The target is the C-type lectin BfL-2-like protein from Branchiostoma.

Target sequence: MTCRKEGATLAMPKTEELDVALRDLVKTEGGNKQHWIGMEEKDRTWYWVDGSVVGDNGYEGWNPGEPTYYYRPPRCGQYWSGPTGYPMWDDEGCTRKMRGFICQHPPS

Starting minibinder sequence: MKKLPDGIWGFQHPLEEKDGKEYFVVDFVQIKNGKVEILKKIAEEDEEEFERKVLEFIEESEKQ

Predicted complex (target, then binder):
């Protein structure tokens, strides 16, 4: 199941306030496991799924040392709590399995 | 932290394993005026049944 099948979109934590809130929810409600968020890398630039450039507004929530570009393209963004135990952004191969994801549903 | 957009958010977990079986799990939360309320947890072994329950919940949440 993807967000689109539910009529939703992947979360786009573009601000510190949203990012912190989503991280906390991943930790408490997402089992502190990896969850895809709505960002993709293309030609060494990261884009949100709405087409805007990640970081263009001055905010980025990468884990220290990320993105590493270790994985082969295509690369996607996820919350990952590996280095600190607290989820922050990490790059990962888009086809990797065993990840959750965060969907934002439209207001009713 | 009070800046989350109002609405329903779904936190679908990675496939969870329990007693040697894998489960599809999602937590639905509602955010309203900066407050978080857990609305529903859905856990199923069968992907089709999971998807059916998820869509049923979404439709119920969109009702007047």
């Amino acid at each position: 199941m993807t967000c689109r099948k539910e009529g939703a979109t992947l979360a786009m934590p573009k601000t510190e306030e949203l990012d912190v809130a989503l991280r906390d929810l991943v930790k408490t409600e997402g089992g502190n496991k990896q969850h895809w968020i709505g960002m993709e890398e293309k030609d060494r630039t990261w884009y949100w799924v709405d087409g805007s450039v990640v970081g263009d507004n001055g905010y980025e929530g990468w884990n220290p040392g990320e993105p590493t570009y270790y994985y082969r393209p295509p690369r996607c963004g996820q919350y990952w709590s590996g280095p600190t135990g607290y989820p922050m952004w990490d790059d990962e191969g888009c086809t990797r399995k065993m990840r959750g994801f965060i969907c934002q549903h439209p207001p009713s | 932290m009070k800046k989350l957009p109002d609405g329903i958010w779904g936190f679908q977990h990675p496939l969870e394993e329990k007693d040697g079986k894998e489960y599809f799990v999602v937590d639905f939360v509602q955010i309203k005026n900066g407050k978080v309320e857990i609305l529903k947890k859905i856990a199923e072994e069968d992907e089709e049944e999971f998807e059916r329950k998820v869509l049923e919940f979404i439709e119920e949440s969109e009702k007047q």

All structures and effects of sequence changes here are computed, not measured.

Problem: On the binder's first strand, Trp9 lies against target Ala11, Leu18, Leu22 and Gln104. What does Trp9 to Phe do?

Solution: Predicted affinity increases, and this design becomes the parent. Phe keeps those contacts and adds target Ile102, so the smaller, wholly nonpolar ring probably fits this hydrophobic patch better.

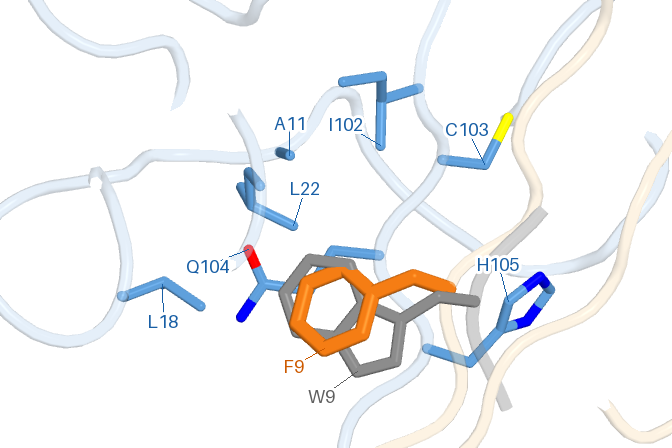
Trp9 to Phe near target Leu18, Leu22 and Ile102, with the old side chain gray, the new one orange and target residues blue. Each close-up shows one of several predicted models, with close polar atoms joined by dashes; some don't hold up in repeat predictions, and the text doesn't count them.

Problem: Binder His13 hydrogen-bonds to the backbone of target Glu29, Pro14 rests on target Lys33 and Met98 through Gly100, and helical Ser61 has no stable contact. What follows from His13 to Asp, Pro14 to Val and Ser61 to Val?

Solution: The step is predicted to boost binding, and all three replacements are kept. Asp13 forms a salt bridge with target Lys33 and a hydrogen bond to the Gly100 backbone, while binder Lys41 pairs with target Glu29. The valines contribute little contact. Charge pairing may explain the gain, though no replacement is isolated.

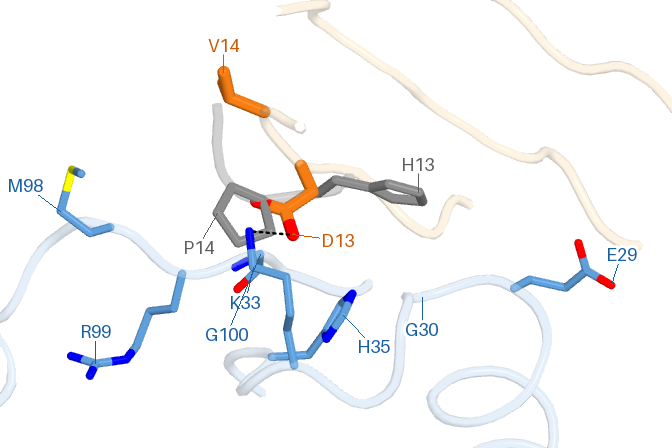
His13 to Asp and Pro14 to Val near target Lys33 and Gly100.

Problem: Binder Phe11, on the first strand, contacts target Leu22, Leu25, Val26 and Ile102. How does Phe11 to Tyr fare?

Solution: Predicted affinity falls sharply, and the parent stays. No reliable pose emerges, but a hydroxyl would plausibly be costly to bury among these nonpolar side chains.

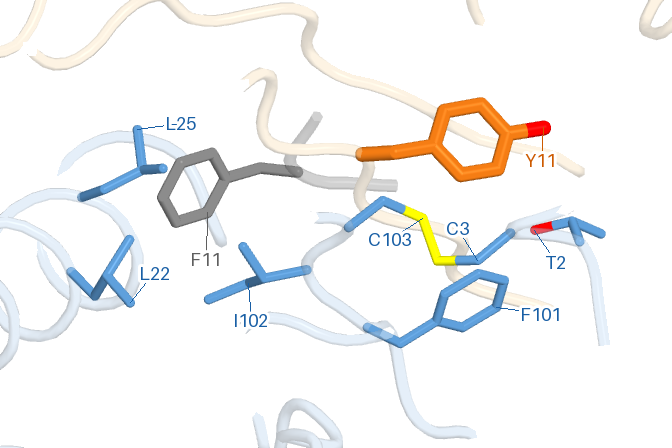
Phe11 to Tyr near target Leu22, Leu25 and Ile102.

Problem: Binder Phe9 occupies its hydrophobic patch, and Asp13 pairs with target Lys33. What happens with Phe9 to Tyr plus Asp13 to Asn?

Solution: The pair is predicted to be strongly deleterious and is dropped. Tyr9 loses target Ala11 and Leu18, and uncharged Asn13 gives up the salt bridge and backbone hydrogen bond. Either loss could matter.

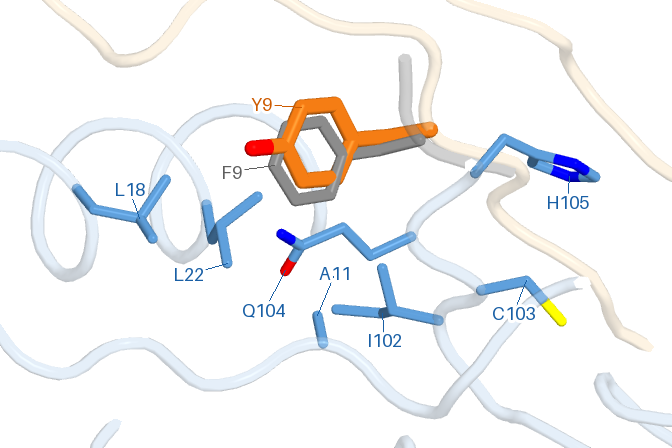
Phe9 to Tyr near target Ala11, Leu18 and Leu22.

Problem: Glu62, at the end of the binder's helix, has no lasting target contact. What is the effect of Glu62 to Lys?

Solution: Predicted binding is improved, giving a new parent. Lys62 only grazes target Ser108, and binder Phe11 loses target Leu22, so the contacts do not explain the gain.

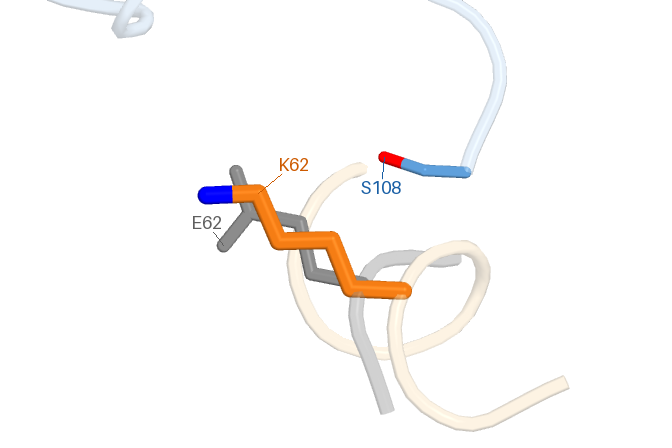
Glu62 to Lys near target Ser108.

Problem: Binder Asp13 engages target Lys33 and the Gly100 backbone. What does Asp13 to Pro do?

Solution: Predicted affinity decreases greatly, so Asp stays. Pro13 makes only glancing contacts. It has neither a charge nor a backbone NH, which probably accounts for the loss of both polar links.

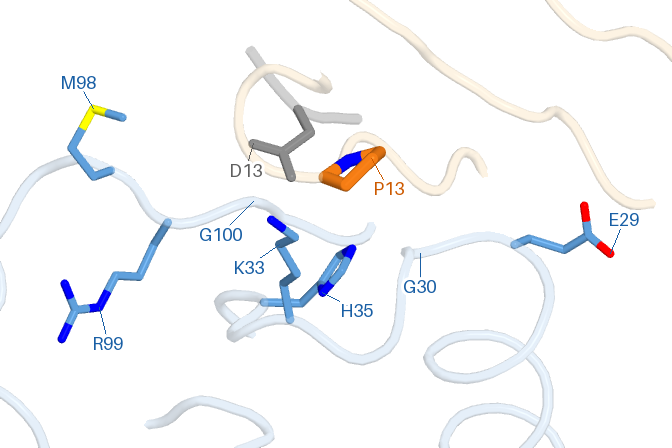
Asp13 to Pro near target Lys33 and Gly100.

Problem: Binder Pro5, in a loop, touches target Leu18, as does Phe9. What comes of Pro5 to Ile with Phe9 to Val?

Solution: Predicted binding is much reduced, and neither is kept. The binder finds no dependable placement. Val may be too short for the patch, or the loop may need proline's rigidity.

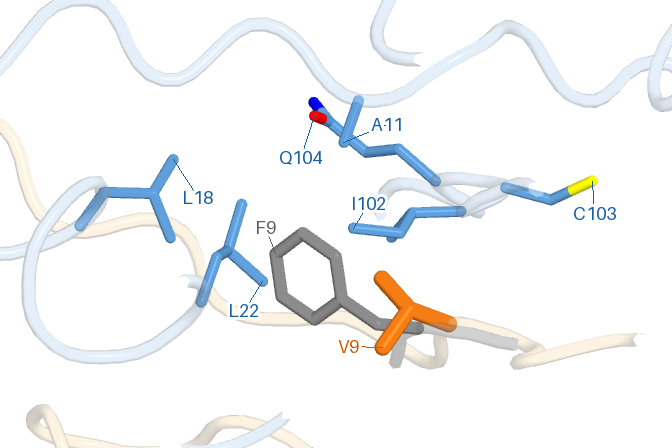
Phe9 to Val near target Leu18, Leu22 and Ile102.

Problem: Binder Lys3, in the same loop, brushes target Glu17, while Phe9 covers the hydrophobic patch. How do Lys3 to Asn and Phe9 to Leu fare?

Solution: Together they are predicted to diminish binding severely and are discarded. Residue 3 gains a backbone hydrogen bond to target Glu17, but Leu9 reaches only Leu22 and Gln104. Poorer filling is a likely cause, though Asn3 may share responsibility.

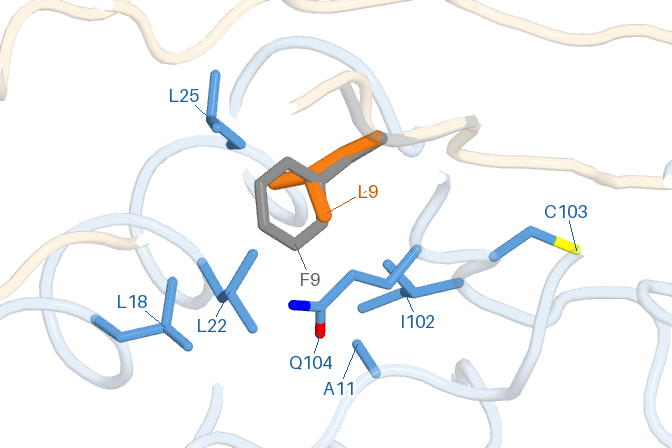
Phe9 to Leu near target Leu18, Leu22 and Gln104.

Problem: Binder Phe9 contacts target Ala11, Leu18, Leu22, Ile102 and Gln104. What does Phe9 to Tyr do alone?

Solution: Predicted affinity falls, and Phe stays. Tyr keeps the same neighbors, but binder Asp13 loses its hydrogen bond to target Gly100. Like the earlier Trp, Tyr brings extra bulk and a polar group, which this patch seems to disfavor.

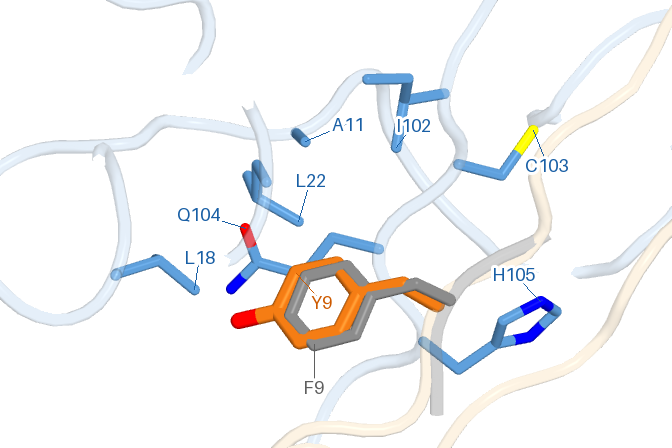
Phe9 to Tyr near target Ala11, Leu18 and Ile102.

Problem: Phe50, in the binder's helix, makes no persistent target contact. What follows from Phe50 to Val?

Solution: The replacement is predicted to be deleterious and is dropped. Val50 skims target Met1, while binder Asp13 trades target Lys33 and Gly100 for a hydrogen bond to His35. Phe50 may support the fold that positions the first strand.

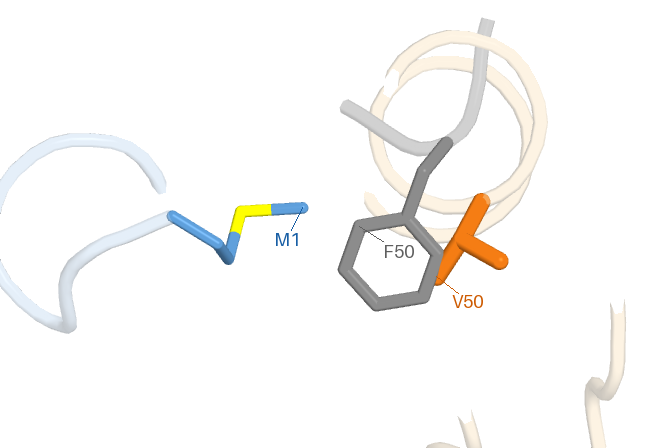
Phe50 to Val near target Met1.

Problem: Helical binder Ile58 sits against target Glu6 and His105. What happens with Ile58 to Tyr?

Solution: Predicted affinity decreases steeply, so Ile stays. Tyr keeps both partners and binder Lys62 gains a salt bridge to target Glu6, but binder Val54 loses its contact there. The larger ring may disturb the helix's seating.

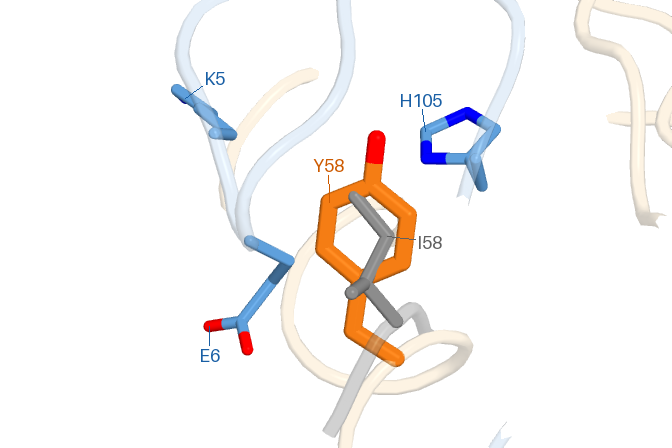
Ile58 to Tyr near target Glu6 and His105.

Problem: Binder Ile8, on the first strand, leans on target His105 and shares a backbone hydrogen bond with it. How does Ile8 to Asp fare?

Solution: It is predicted to be highly deleterious and is not kept. The backbone bond survives, but the packing disappears, as does binder Asp13's bond to target Gly100. A short, charged side chain probably covers the histidine poorly.

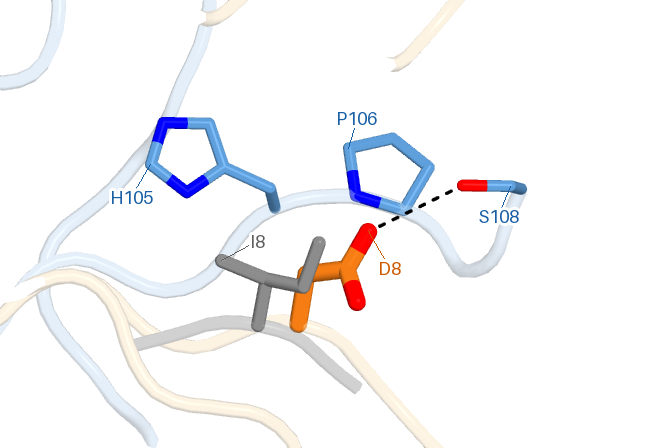
Ile8 to Asp near target His105.

Problem: Binder Pro5 touches target Leu18, Asp6 has no regular partner, and Gln12 packs and pairs backbones with target Phe101. What comes of Pro5 to Met, Asp6 to Val and Gln12 to Thr?

Solution: Predicted binding is greatly reduced, and the parent stands. The binder shifts: Met5 takes over target His105 from Ile8, Val6 meets target Leu22, and Thr12 loses contact. Disrupted strand pairing is a likely reason, but no single replacement can be blamed.

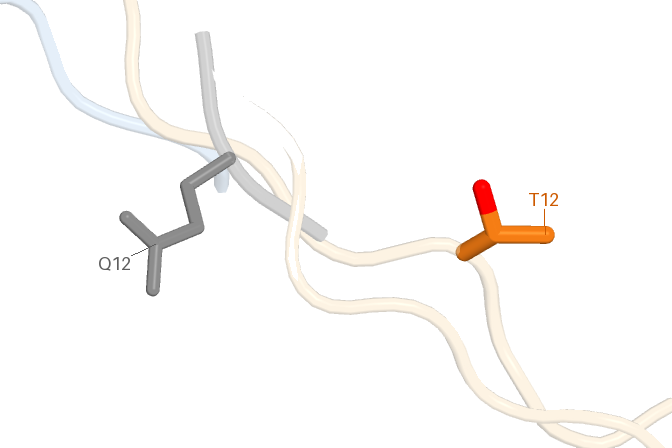
Gln12 to Thr, with the old binder laid onto the new pose and no target residue close enough to draw.

Problem: Binder Gly10 pairs backbones with target Cys103, second-strand Asp27 lies near the like charge of target Glu29, and Phe50 has no steady partner. What do Gly10 to Trp, Asp27 to Lys and Phe50 to Met do?

Solution: Predicted affinity falls a long way, and all are discarded. Trp10 keeps the backbone bond and adds packing around target Glu6 and His105, and Lys27 forms a salt bridge with Glu29. However, binder Ile8 loses its packing, and Asp13 loses its salt bridge and backbone bond. Crowding by Trp or a fold loosened by Met50 could be responsible.

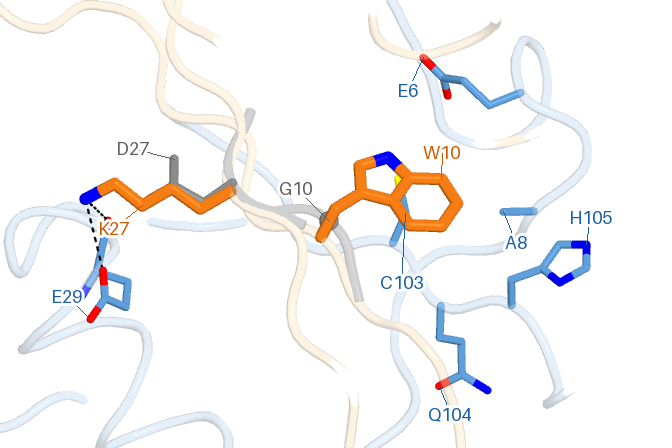
Gly10 to Trp and Asp27 to Lys near target Glu6, Glu29 and Cys103.

Problem: In the parent, binder Phe11 contacts target Leu25, Val26 and Ile102. What is the effect of Phe11 to Met?

Solution: The replacement is predicted to be neutral, and Phe stays. Met keeps those partners and reaches target Glu29, Gly30 and His35, while the binder's loop loses Leu18 and Ala21. Given the Tyr result, nonpolar character seems to matter more here than a ring.

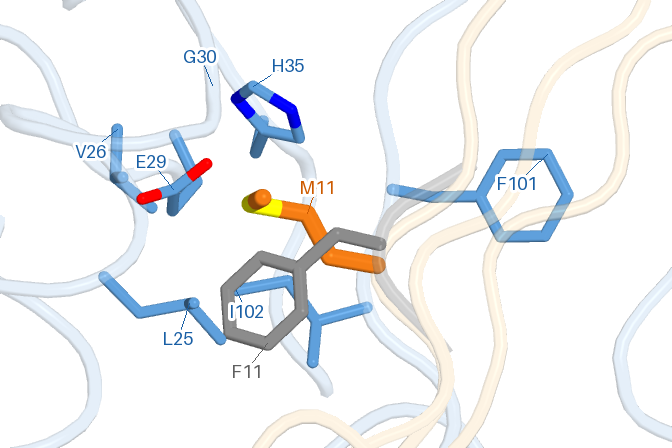
Phe11 to Met near target Leu25, Val26 and Ile102.

Problem: Binder Leu15, on the first strand, scarcely reaches target Lys33, and Asp27 lies near target Glu29. What follows from Leu15 to Val with Asp27 to Val?

Solution: Predicted affinity rises, and both enter the parent. Val15 has no stable contact, Val27 rests on target Glu29, and binder Phe11 regains target Leu22. Relief of charge repulsion is plausible, although valine's preference for strands could help at either position.

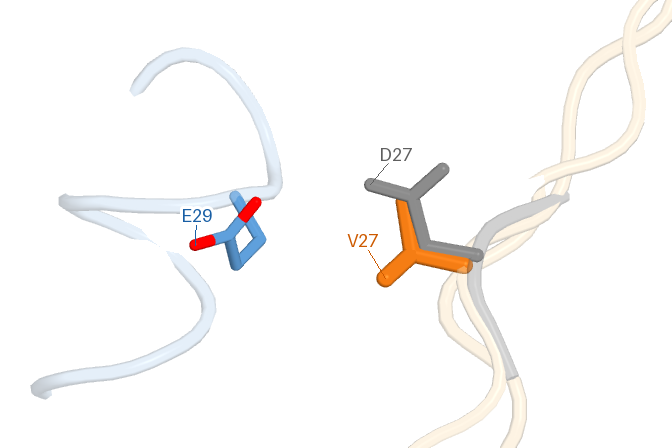
Asp27 to Val near target Glu29.

Problem: Val26, on the binder's second strand, has no consistent target contact. What does Val26 to Ala do?

Solution: Predicted binding is essentially unchanged, and Val stays. Ala makes no steady contact either, so this position probably contributes little directly.

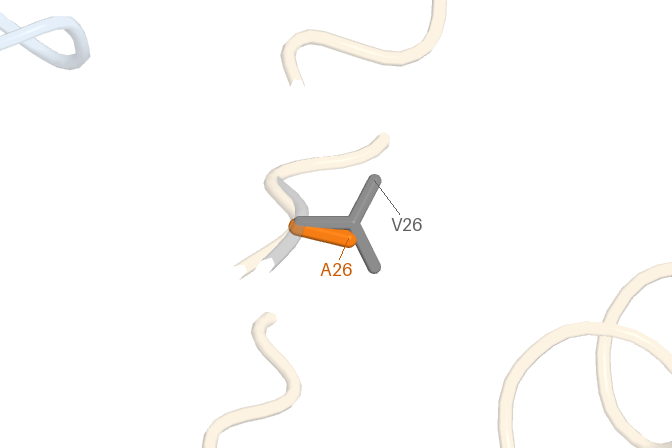
Val26 to Ala, with no target residue close enough to draw.

Problem: Binder Gly10 shares a backbone hydrogen bond with target Cys103. How does Gly10 to Thr fare?

Solution: Predicted affinity stays about level, and Gly is retained. Thr keeps that bond and adds one to target Glu6, while binder Phe9 loses target Ile102. The gain and loss may cancel.

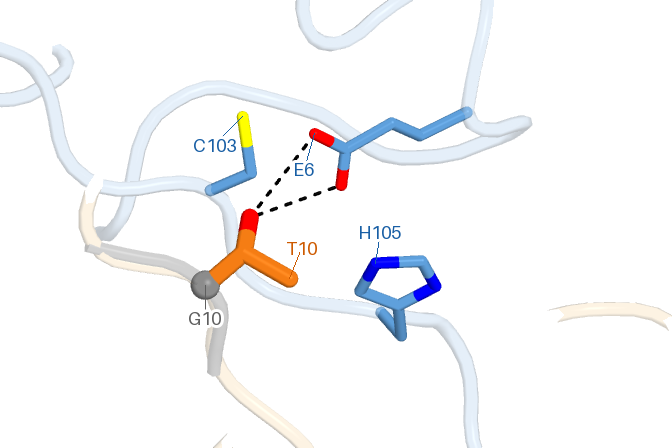
Gly10 to Thr near target Glu6 and Cys103.

The best design carries Trp9 to Phe, His13 to Asp, Pro14 to Val, Leu15 to Val, Asp27 to Val, Ser61 to Val and Glu62 to Lys. Its interface is confidently modelled, and its predicted binding is far better than the start's.

Final sequence: MKKLPDGIFGFQDVVEEKDGKEYFVVVFVQIKNGKVEILKKIAEEDEEEFERKVLEFIEEVKKQ

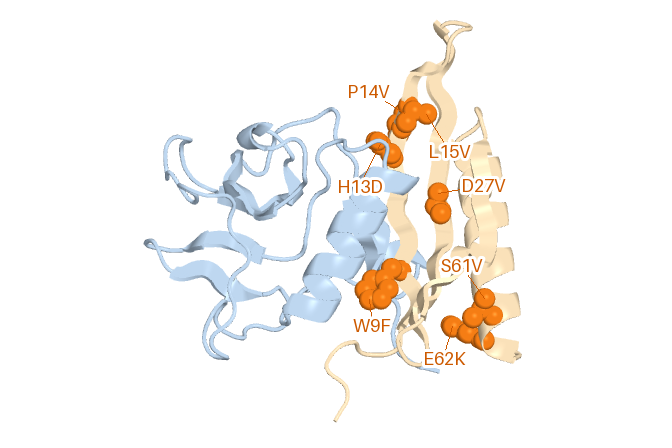
The whole final complex, with the target pale blue, the binder pale orange and side chains that differ from the start as orange spheres.

The predictions favor a binder strand whose residues 8, 10 and 12 pair backbones with target His105, Cys103 and Phe101. Along it, they favor Ile8 over target His105, Phe9 against Leu18, Leu22 and Ile102, nonpolar Phe or Met at 11 beside Leu25 and Val26, and Asp13 for Lys33 and the Gly100 backbone. Gly or Thr suits position 10.

Around this strand, the favored design sets Val27 and Lys41 by target Glu29, and Ile58 against target Glu6 and His105. It also has Phe50 and Lys62, despite their scant contact. The predictions argue against Tyr at 9, 11 or 58, Asp at 8, Pro at 13 and Val at 50. Leu or Val at 9 and Trp at 10 are suspect too, though each comes only alongside other replacements.